# Fitting a helical minibinder to an ergosterol biosynthesis protein

The site on this ergosterol biosynthesis protein from Venturia is mostly greasy, with aliphatic and aromatic side chains on helices, a lysine among them, and backbone groups exposed near the chain ends. The chemical problem was to cover the nonpolar surface without leaving polar groups short of partners.

Target, possibly one domain of the protein: MSAPLLFKIASAINAISIPGHLVMGLNKVYPSLRLLGDEKHAGALAGARNSWDNVHVLLLVNAILNYQWSQIGGPRTQGEKIIVLAMFLAGLPSSFRYFKAKEYGGVGPMLIAPASTLIGMLMSN

Starting binder, 74 residues: SEEEIAASEKKLDKILKKILKILDKAEKMYEKKLADGDSDDEEETEALLDFVRFLMKLAKGGLKINRRFMAARQ

The predicted pose of the binder on its target:
């Protein structure tokens, strides 16, 4: 396997996870958040819904970045390398929470994709 | 180039083996904590051990796939 292939794998997982994240929202997350439907929980509901919905943008950004990295040979700037490391480190506890909840689909974008990106970066240096 | 790809594949093999060594140490640590009763939350520790084992399966799978690429290049 090559570094470009690892970035393409990460890009594909992020892209496929956009509709997957929406489906999980519609089927599980949004109905459960309605339990916070009273006035004293309005702030928590807004925060949770906004956080869930904004992850679609994060998935899109990561799909684009990884595709571009597959074309140019990997992250080039220190800022890009920090992004790769931050996504991996944030993804570990997130994937563990999904794993415990038996939501194995979440392990793809939270662990497999950022691990593929990180390893691709390490192979490129 | 073929030479660059082959070098990349050898580097990936080393990285995955290092990951497996780290995961093996983590597995042993959690196994010992459970055996000794030395954990604040046994359910959480069991979940962490299961997760480490799952990560080991993923890393072994990646190593197997990469070695298939290396063999095909011979």
């Amino acid at each position: 396997m090559s570094a470009p292939l690892l970035f393409k794998i990460a890009s594909a997982i992020n892209a496929i996870s956009i509709p997957g994240h929406l489906v999980m929202g519609l089927n599980k997350v949004y109905p459960s958040l309605r339990l916070l439907g009273d006035e004293k929980h309005a702030g928590a509901l807004a925060g949770a819904r906004n956080s869930w919905d904004n992850v679609h943008v994060l998935l899109l950004v990561n799909a684009i970045l990884n595709y571009q990295w597959s074309q140019i040979g990997g992250p080039r700037t220190q800022g890009e390398k920090i992004i790769v490391l931050a996504m991996f480190l944030a993804g570990l506890p997130s994937s563990f929470r999904y794993f415990k909840a038996k939501e194995y689909g979440g392990v793809g974008p939270m662990l497999i994709a950022p691990a593929s990106t990180l390893i691709g970066m390490l192979m490129s240096n | 180039s073929e030479e660059e790809i082959a070098a990349s594949e050898k580097k990936l093999d080393k990285i995955l083996k290092k990951i497996l060594k780290i995961l093996d140490k983590a597995e042993k640590m959690y196994e010992k904590k459970l055996a000794d009763g030395d954990s604040d939350d046994e359910e959480e520790t069991e979940a962490l051990l299961d997760f480490v084992r799952f990560l080991m399966k993923l890393a072994k799978g990646g190593l197997k796939i990469n070695r298939r690429f290396m063999a095909a290049r011979q």

Nothing was measured in a lab; all structures and effects were computed. Each mutant carried swaps in the binder and was compared with the parent, the best design up to that point.

## 1. p.Leu58Ile

Relative to the parent, p.Leu58Ile showed essentially no change in predicted affinity. In binder helix 2, Leu58 had grazed target Leu111, whereas the isoleucine rested on target Ile112. Binder Lys11 lost its hydrogen bond to target Leu122. Either aliphatic shape seemed acceptable, and the parent stayed.

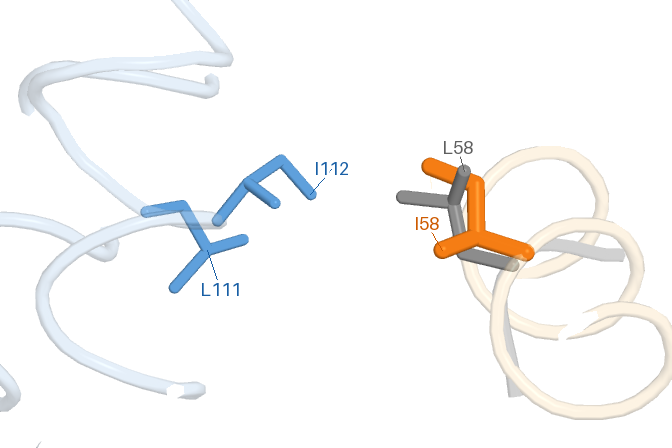
Binder swap p.Leu58Ile beside target Leu111 and Ile112, with the old side chain gray, the new one orange and target residues blue. Throughout, dashed lines are the polar contacts of just the one model drawn; the text goes by what most predictions agree on, which may be fewer bonds.

## 2. p.Ile19Val + p.Leu48Ala + p.Leu55Phe

With these swaps, modelled recognition of the target deteriorated. Shortening binder Ile19 removed its contact with target Ile119. Binder Ala48 still met target Phe96, and Phe55 still met target Leu111. New packing by binder Phe51 and Leu58 did not compensate. Trimmed nonpolar surface may have been the cost, but no swap was isolated.

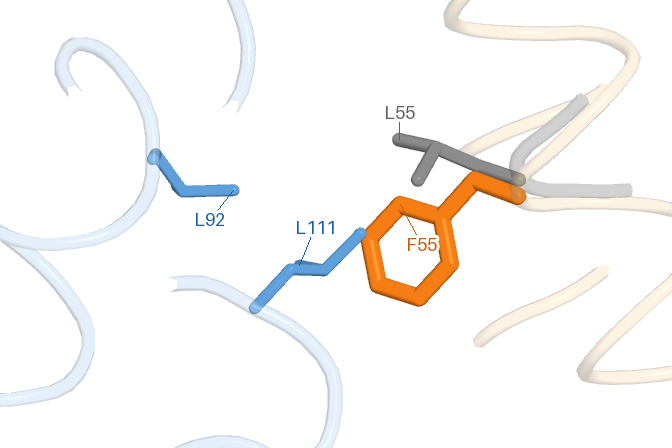
Binder swap p.Leu55Phe with target Leu92 and Leu111.

## 3. p.Gly62Ile

Edited by p.Gly62Ile, the binder was predicted to bind far less strongly. Gly62, in helix 2, had made no steady target contact. Isoleucine only brushed target Met1, and binder Lys11 lost its bond to target Leu122. That bond had also gone harmlessly in mutant 1, so the contacts explained little; perhaps the branched side chain lacked room.

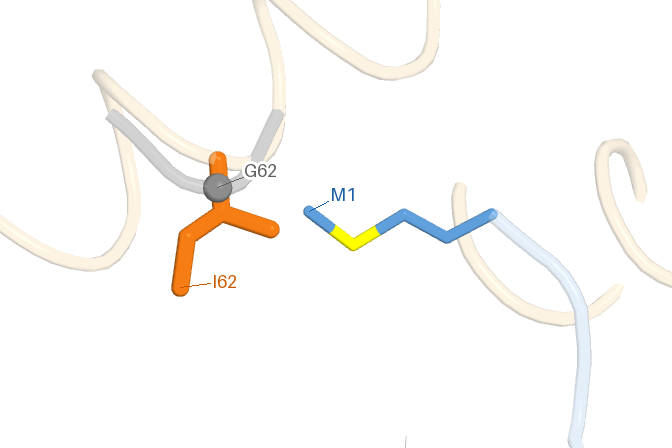
Binder swap p.Gly62Ile near target Met1.

## 4. p.Lys11Tyr + p.Leu12Glu + p.Asn66Tyr

This mutant showed a large loss of computed affinity. Binder Tyr11 kept lysine's packing on target Met123 but lost its backbone hydrogen bonds to target Leu122 and Asn125. Binder position 12 left target Met123 to bond with target Met1, while Tyr66 traded a bond to target Met1 for one to Ser2, packing on Met1 and Leu5.

Binder Ile15 also lost target Ile119 and Leu122, and binder Leu55 lost target Leu111. Apparently, new contacts at the target's N-terminus could not replace those along its helices.

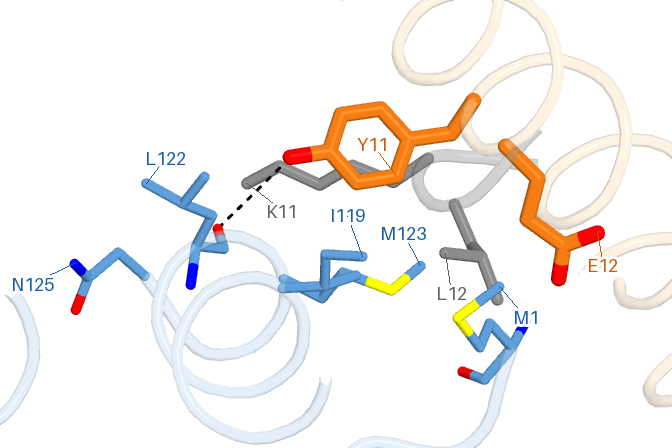
Binder swaps p.Lys11Tyr + p.Leu12Glu with target Met1, Ile119, Leu122, Met123 and Asn125.

## 5. p.Leu12Val + p.Leu55Asn + p.Phe69Met

Once these swaps were made, predicted recognition deteriorated sharply. Binder Leu12, Leu55 and Phe69 had covered target Met123, Leu111 and Met1, respectively, but the mutant could not be placed reliably. A shorter side chain at 12 and an amide facing leucine at 55 were both plausible causes.

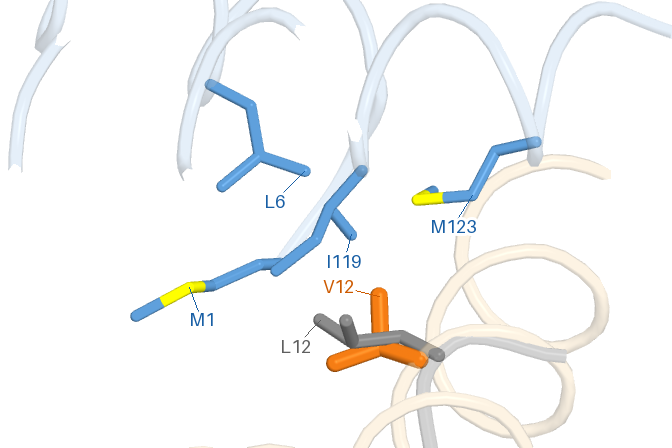
Binder swap p.Leu12Val with target Met1, Leu6, Ile119 and Met123.

## 6. p.Glu4Ile + p.Ser39Ala + p.Lys60Arg

So edited, the binder was expected to bind about as strongly as before. These positions, in helix 1, the loop and helix 2, made no steady target contact before or after, which probably explained the tolerance. The swaps were not kept.

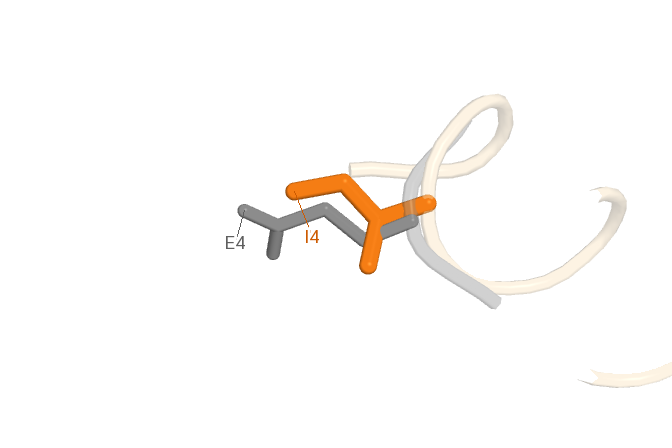
Binder swap p.Glu4Ile, with no target residue close enough to draw.

## 7. p.Ser8Asn + p.Glu44Asp + p.Phe69Glu

Against the parent, this combination showed a steep drop in predicted affinity. Binder Ser8 had grazed target Ala3 and Met123, Glu44 had formed a salt bridge with target Lys100, and Phe69 had covered target Met1. No dependable binding arrangement remained. Aspartate may have been too short for the bridge, or glutamate too polar for the methionine.

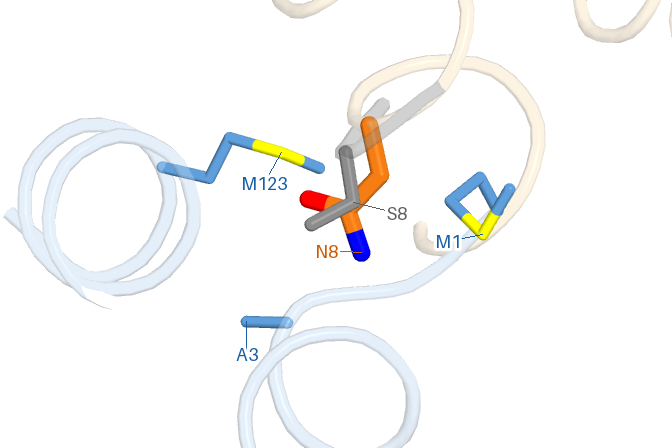
Binder swap p.Ser8Asn with target Met1, Ala3 and Met123.

## 8. p.Leu12Thr

With p.Leu12Thr alone, computed recognition fell away badly. Leu12, in binder helix 1, had lain against target Met123; with threonine, the binder's placement became uncertain. Together with the valine and glutamate mutants, this suggested a need for leucine's nonpolar reach.

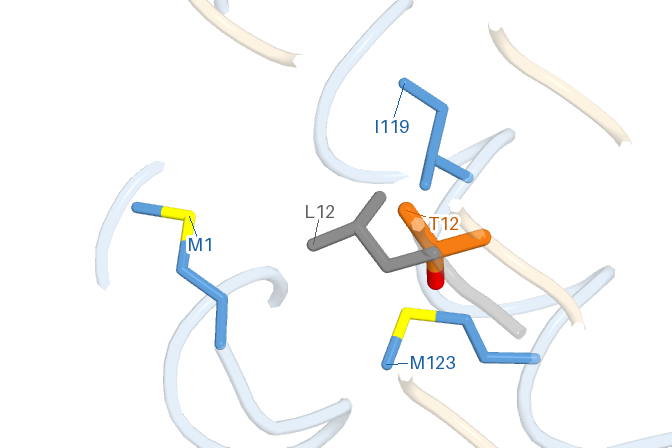
Binder swap p.Leu12Thr with target Met1, Ile119 and Met123.

## 9. p.Lys18Thr + p.Phe54Met + p.Leu55Ile

Carrying these swaps, the binder was predicted to bind more strongly, and it became the parent. Binder position 18 made no steady target contact in either form. Met54 kept the phenylalanine's partners, target Phe99 and Val107, and Ile55 stayed on target Leu111. Binder Leu58 now rested on target Ile112, though it had also done so in mutant 2. Flexible methionine and branched isoleucine may have fitted the patch more closely, but no single swap could be credited.

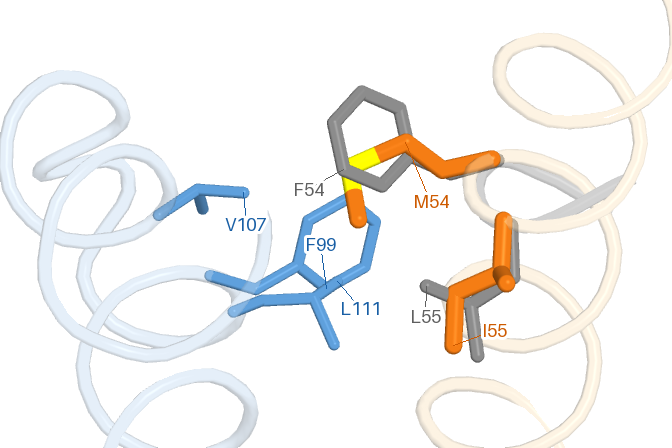
Binder swaps p.Phe54Met + p.Leu55Ile with target Phe99, Val107 and Leu111.

## 10. p.Phe51Gly

Compared with the new parent, p.Phe51Gly showed a large loss of modelled affinity. The ring, on binder helix 2, had touched target Ser95, Phe96, Phe99 and Leu111. Without it, no reliable complex emerged. Glycine presumably emptied the middle of this aromatic patch and may also have loosened the helix.

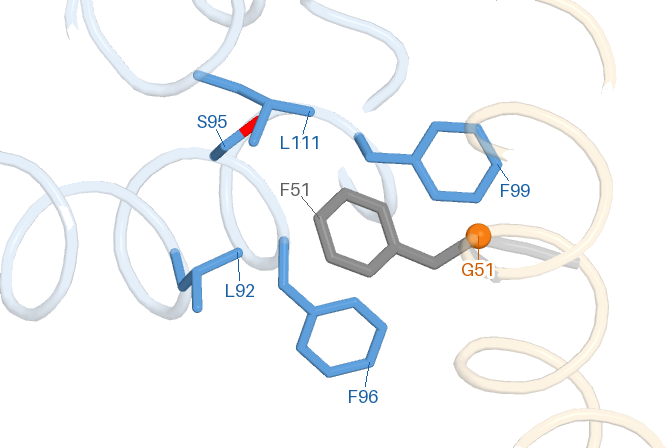
Binder swap p.Phe51Gly, laid onto the parent's pose, with target Leu92, Ser95, Phe96, Phe99 and Leu111.

## 11. p.Ile15Thr

After p.Ile15Thr, predicted recognition deteriorated. From binder helix 1, Ile15 had spanned target Ile119, Leu122 and Met123, while threonine only skimmed Ile119. The branching was retained, so the missing bulk and added hydroxyl were the likely problems.

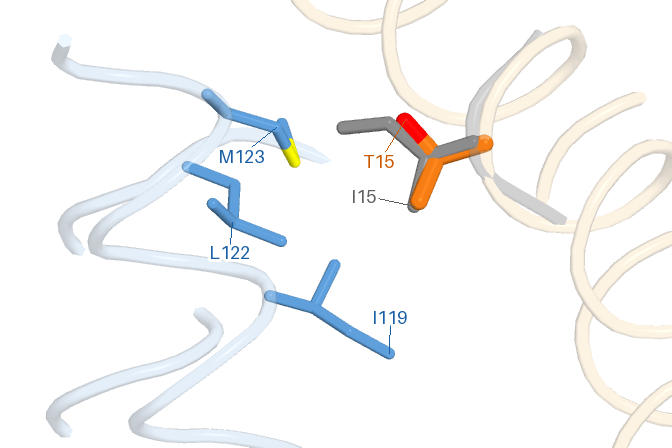
Binder swap p.Ile15Thr with target Ile119, Leu122 and Met123.

## 12. p.Ile15Glu + p.Leu58Ile + p.Phe69Ile

This mutant was expected to bind much less strongly. Binder Glu15 merely grazed target Leu122, and packing on target Ile112 and Met1 thinned at binder positions 58 and 69. Binder Glu9 also lost its bond to target Met1. A charge facing the greasy patch seemed a likely contributor, consistent with the threonine result.

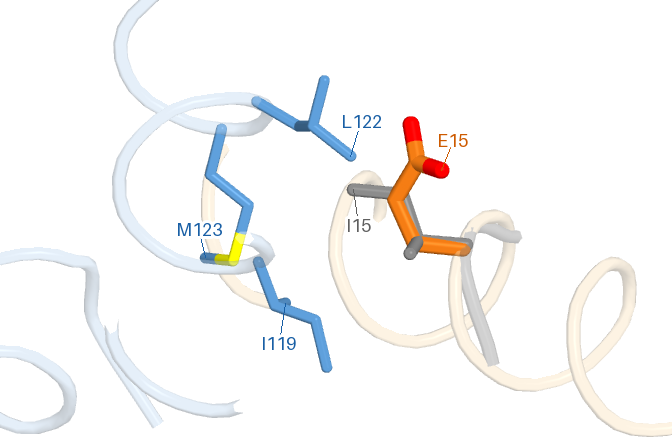
Binder swap p.Ile15Glu with target Ile119, Leu122 and Met123.

## 13. p.Glu44Leu

Beside the parent, p.Glu44Leu showed a severe loss of predicted affinity. Leucine, on binder helix 2, kept the packing on target Phe96 but could not form the salt bridge with target Lys100. Distant binder Ile15 also lost its packing, suggesting that the charge pair helped position the whole binder.

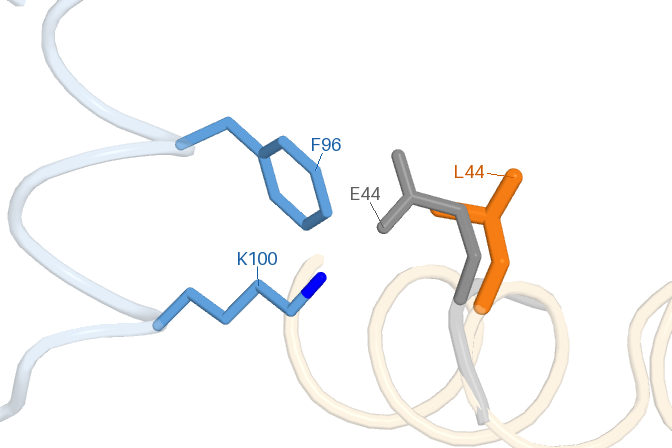
Binder swap p.Glu44Leu with target Phe96 and Lys100.

## 14. p.Lys11Asp

With p.Lys11Asp in place, modelled recognition deteriorated greatly. Binder Lys11 had lain on target Met123 and bonded to the backbone near the target's C-terminus. Aspartate made no steady contact, and binder Ile15 slipped off target Leu122 and Met123. A short acid probably could not replace a long hydrogen-bond donor.

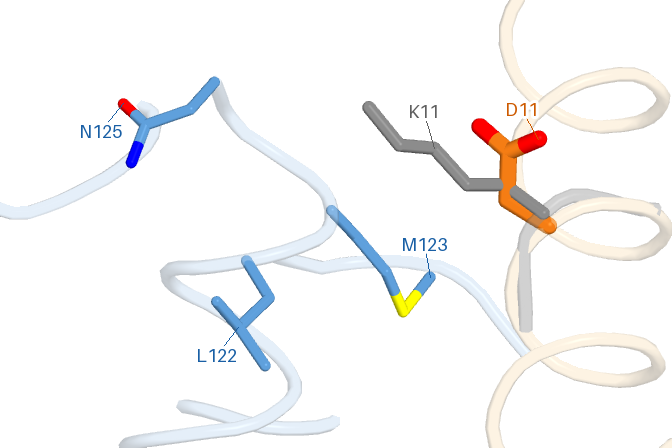
Binder swap p.Lys11Asp with target Leu122, Met123 and Asn125.

## 15. p.Lys11Gly + p.Glu44Tyr + p.Phe51Val

Thus edited, the binder was predicted to bind far less strongly. The swaps removed the binder's donor to the target's C-terminal backbone, its charge partner for target Lys100 and its ring between target Phe96 and Phe99. No trustworthy placement remained. Each position had been sensitive alone, so all may have contributed.

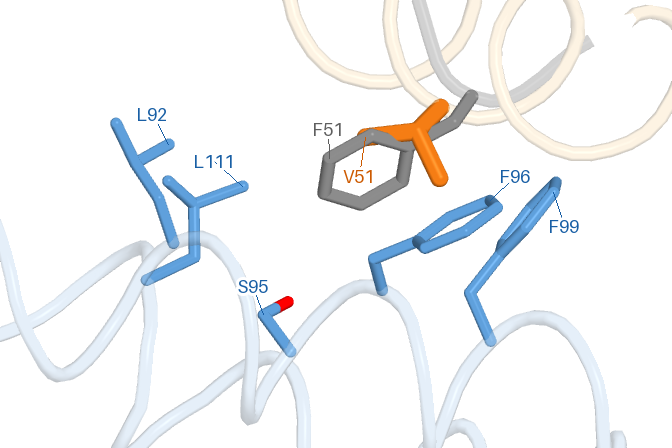
Binder swap p.Phe51Val, laid onto the parent's pose, with target Leu92, Ser95, Phe96, Phe99 and Leu111.

## 16. p.Ser8Gln

Relative to the parent, p.Ser8Gln showed a gain in predicted affinity and was kept. Ser8, in binder helix 1, had only brushed target Met1, Ser2, Ala3 and Met123. Glutamine hydrogen-bonded to the backbone of target Ala3 and packed on Met123. Its length probably let it link the two ends of the target; the shorter asparagine was never tried alone.

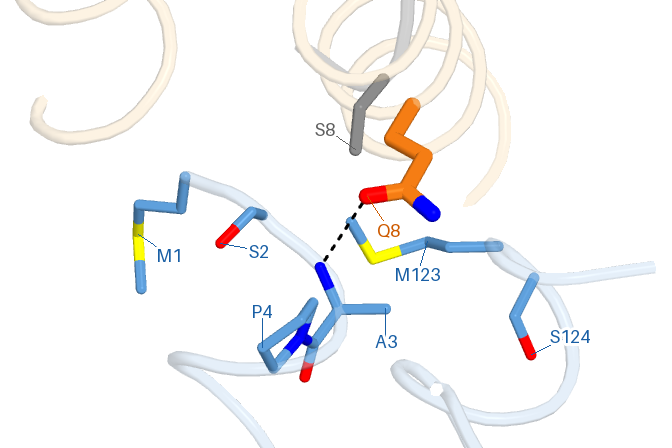
Binder swap p.Ser8Gln with target Met1, Ser2, Ala3, Pro4, Met123 and Ser124.

## The resulting design

Mutant 16 was the best overall, carrying p.Ser8Gln + p.Lys18Thr + p.Phe54Met + p.Leu55Ile. Its interface was modelled with confidence, and its predicted binding was far better than the starting design's.

Final binder: SEEEIAAQEKKLDKILKTILKILDKAEKMYEKKLADGDSDDEEETEALLDFVRMIMKLAKGGLKINRRFMAARQ

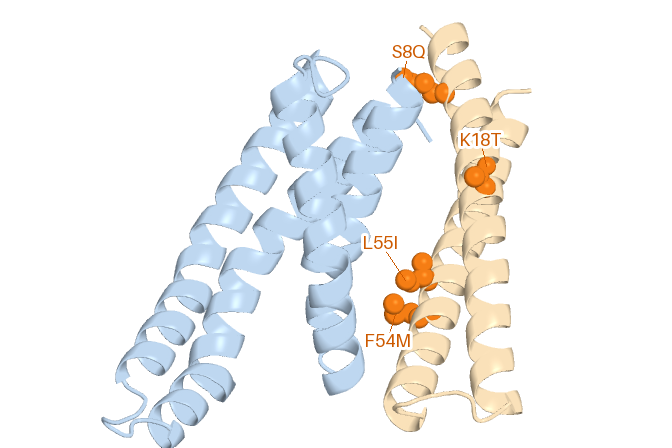
The final complex, with the target pale blue, the binder pale orange and side chains that differ from the start as orange spheres.

## What this target wants from a binder

On binder helix 1, the predictions favored full-sized aliphatic side chains, Leu12 and Ile15, against the target's Ile119, Leu122 and Met123 patch. They also favored long polar side chains that both packed and reached target backbone: Gln8 to Ala3 and Lys11 to Asn125.

On helix 2, they favored the Phe51 ring against target Phe96 and Phe99, with Glu44 paired to target Lys100. Nonpolar Met54 and Ile55 suited target Phe99, Val107 and Leu111, on evidence from a combined mutant. Binder Glu9, Asn66 and Phe69 held target Met1, though none was tested alone.

The changes to avoid, by these predictions, were smaller or polar side chains at binder positions 12 and 15, an acid at 11, loss of the charge at 44 or the ring at 51, and branched bulk at 62.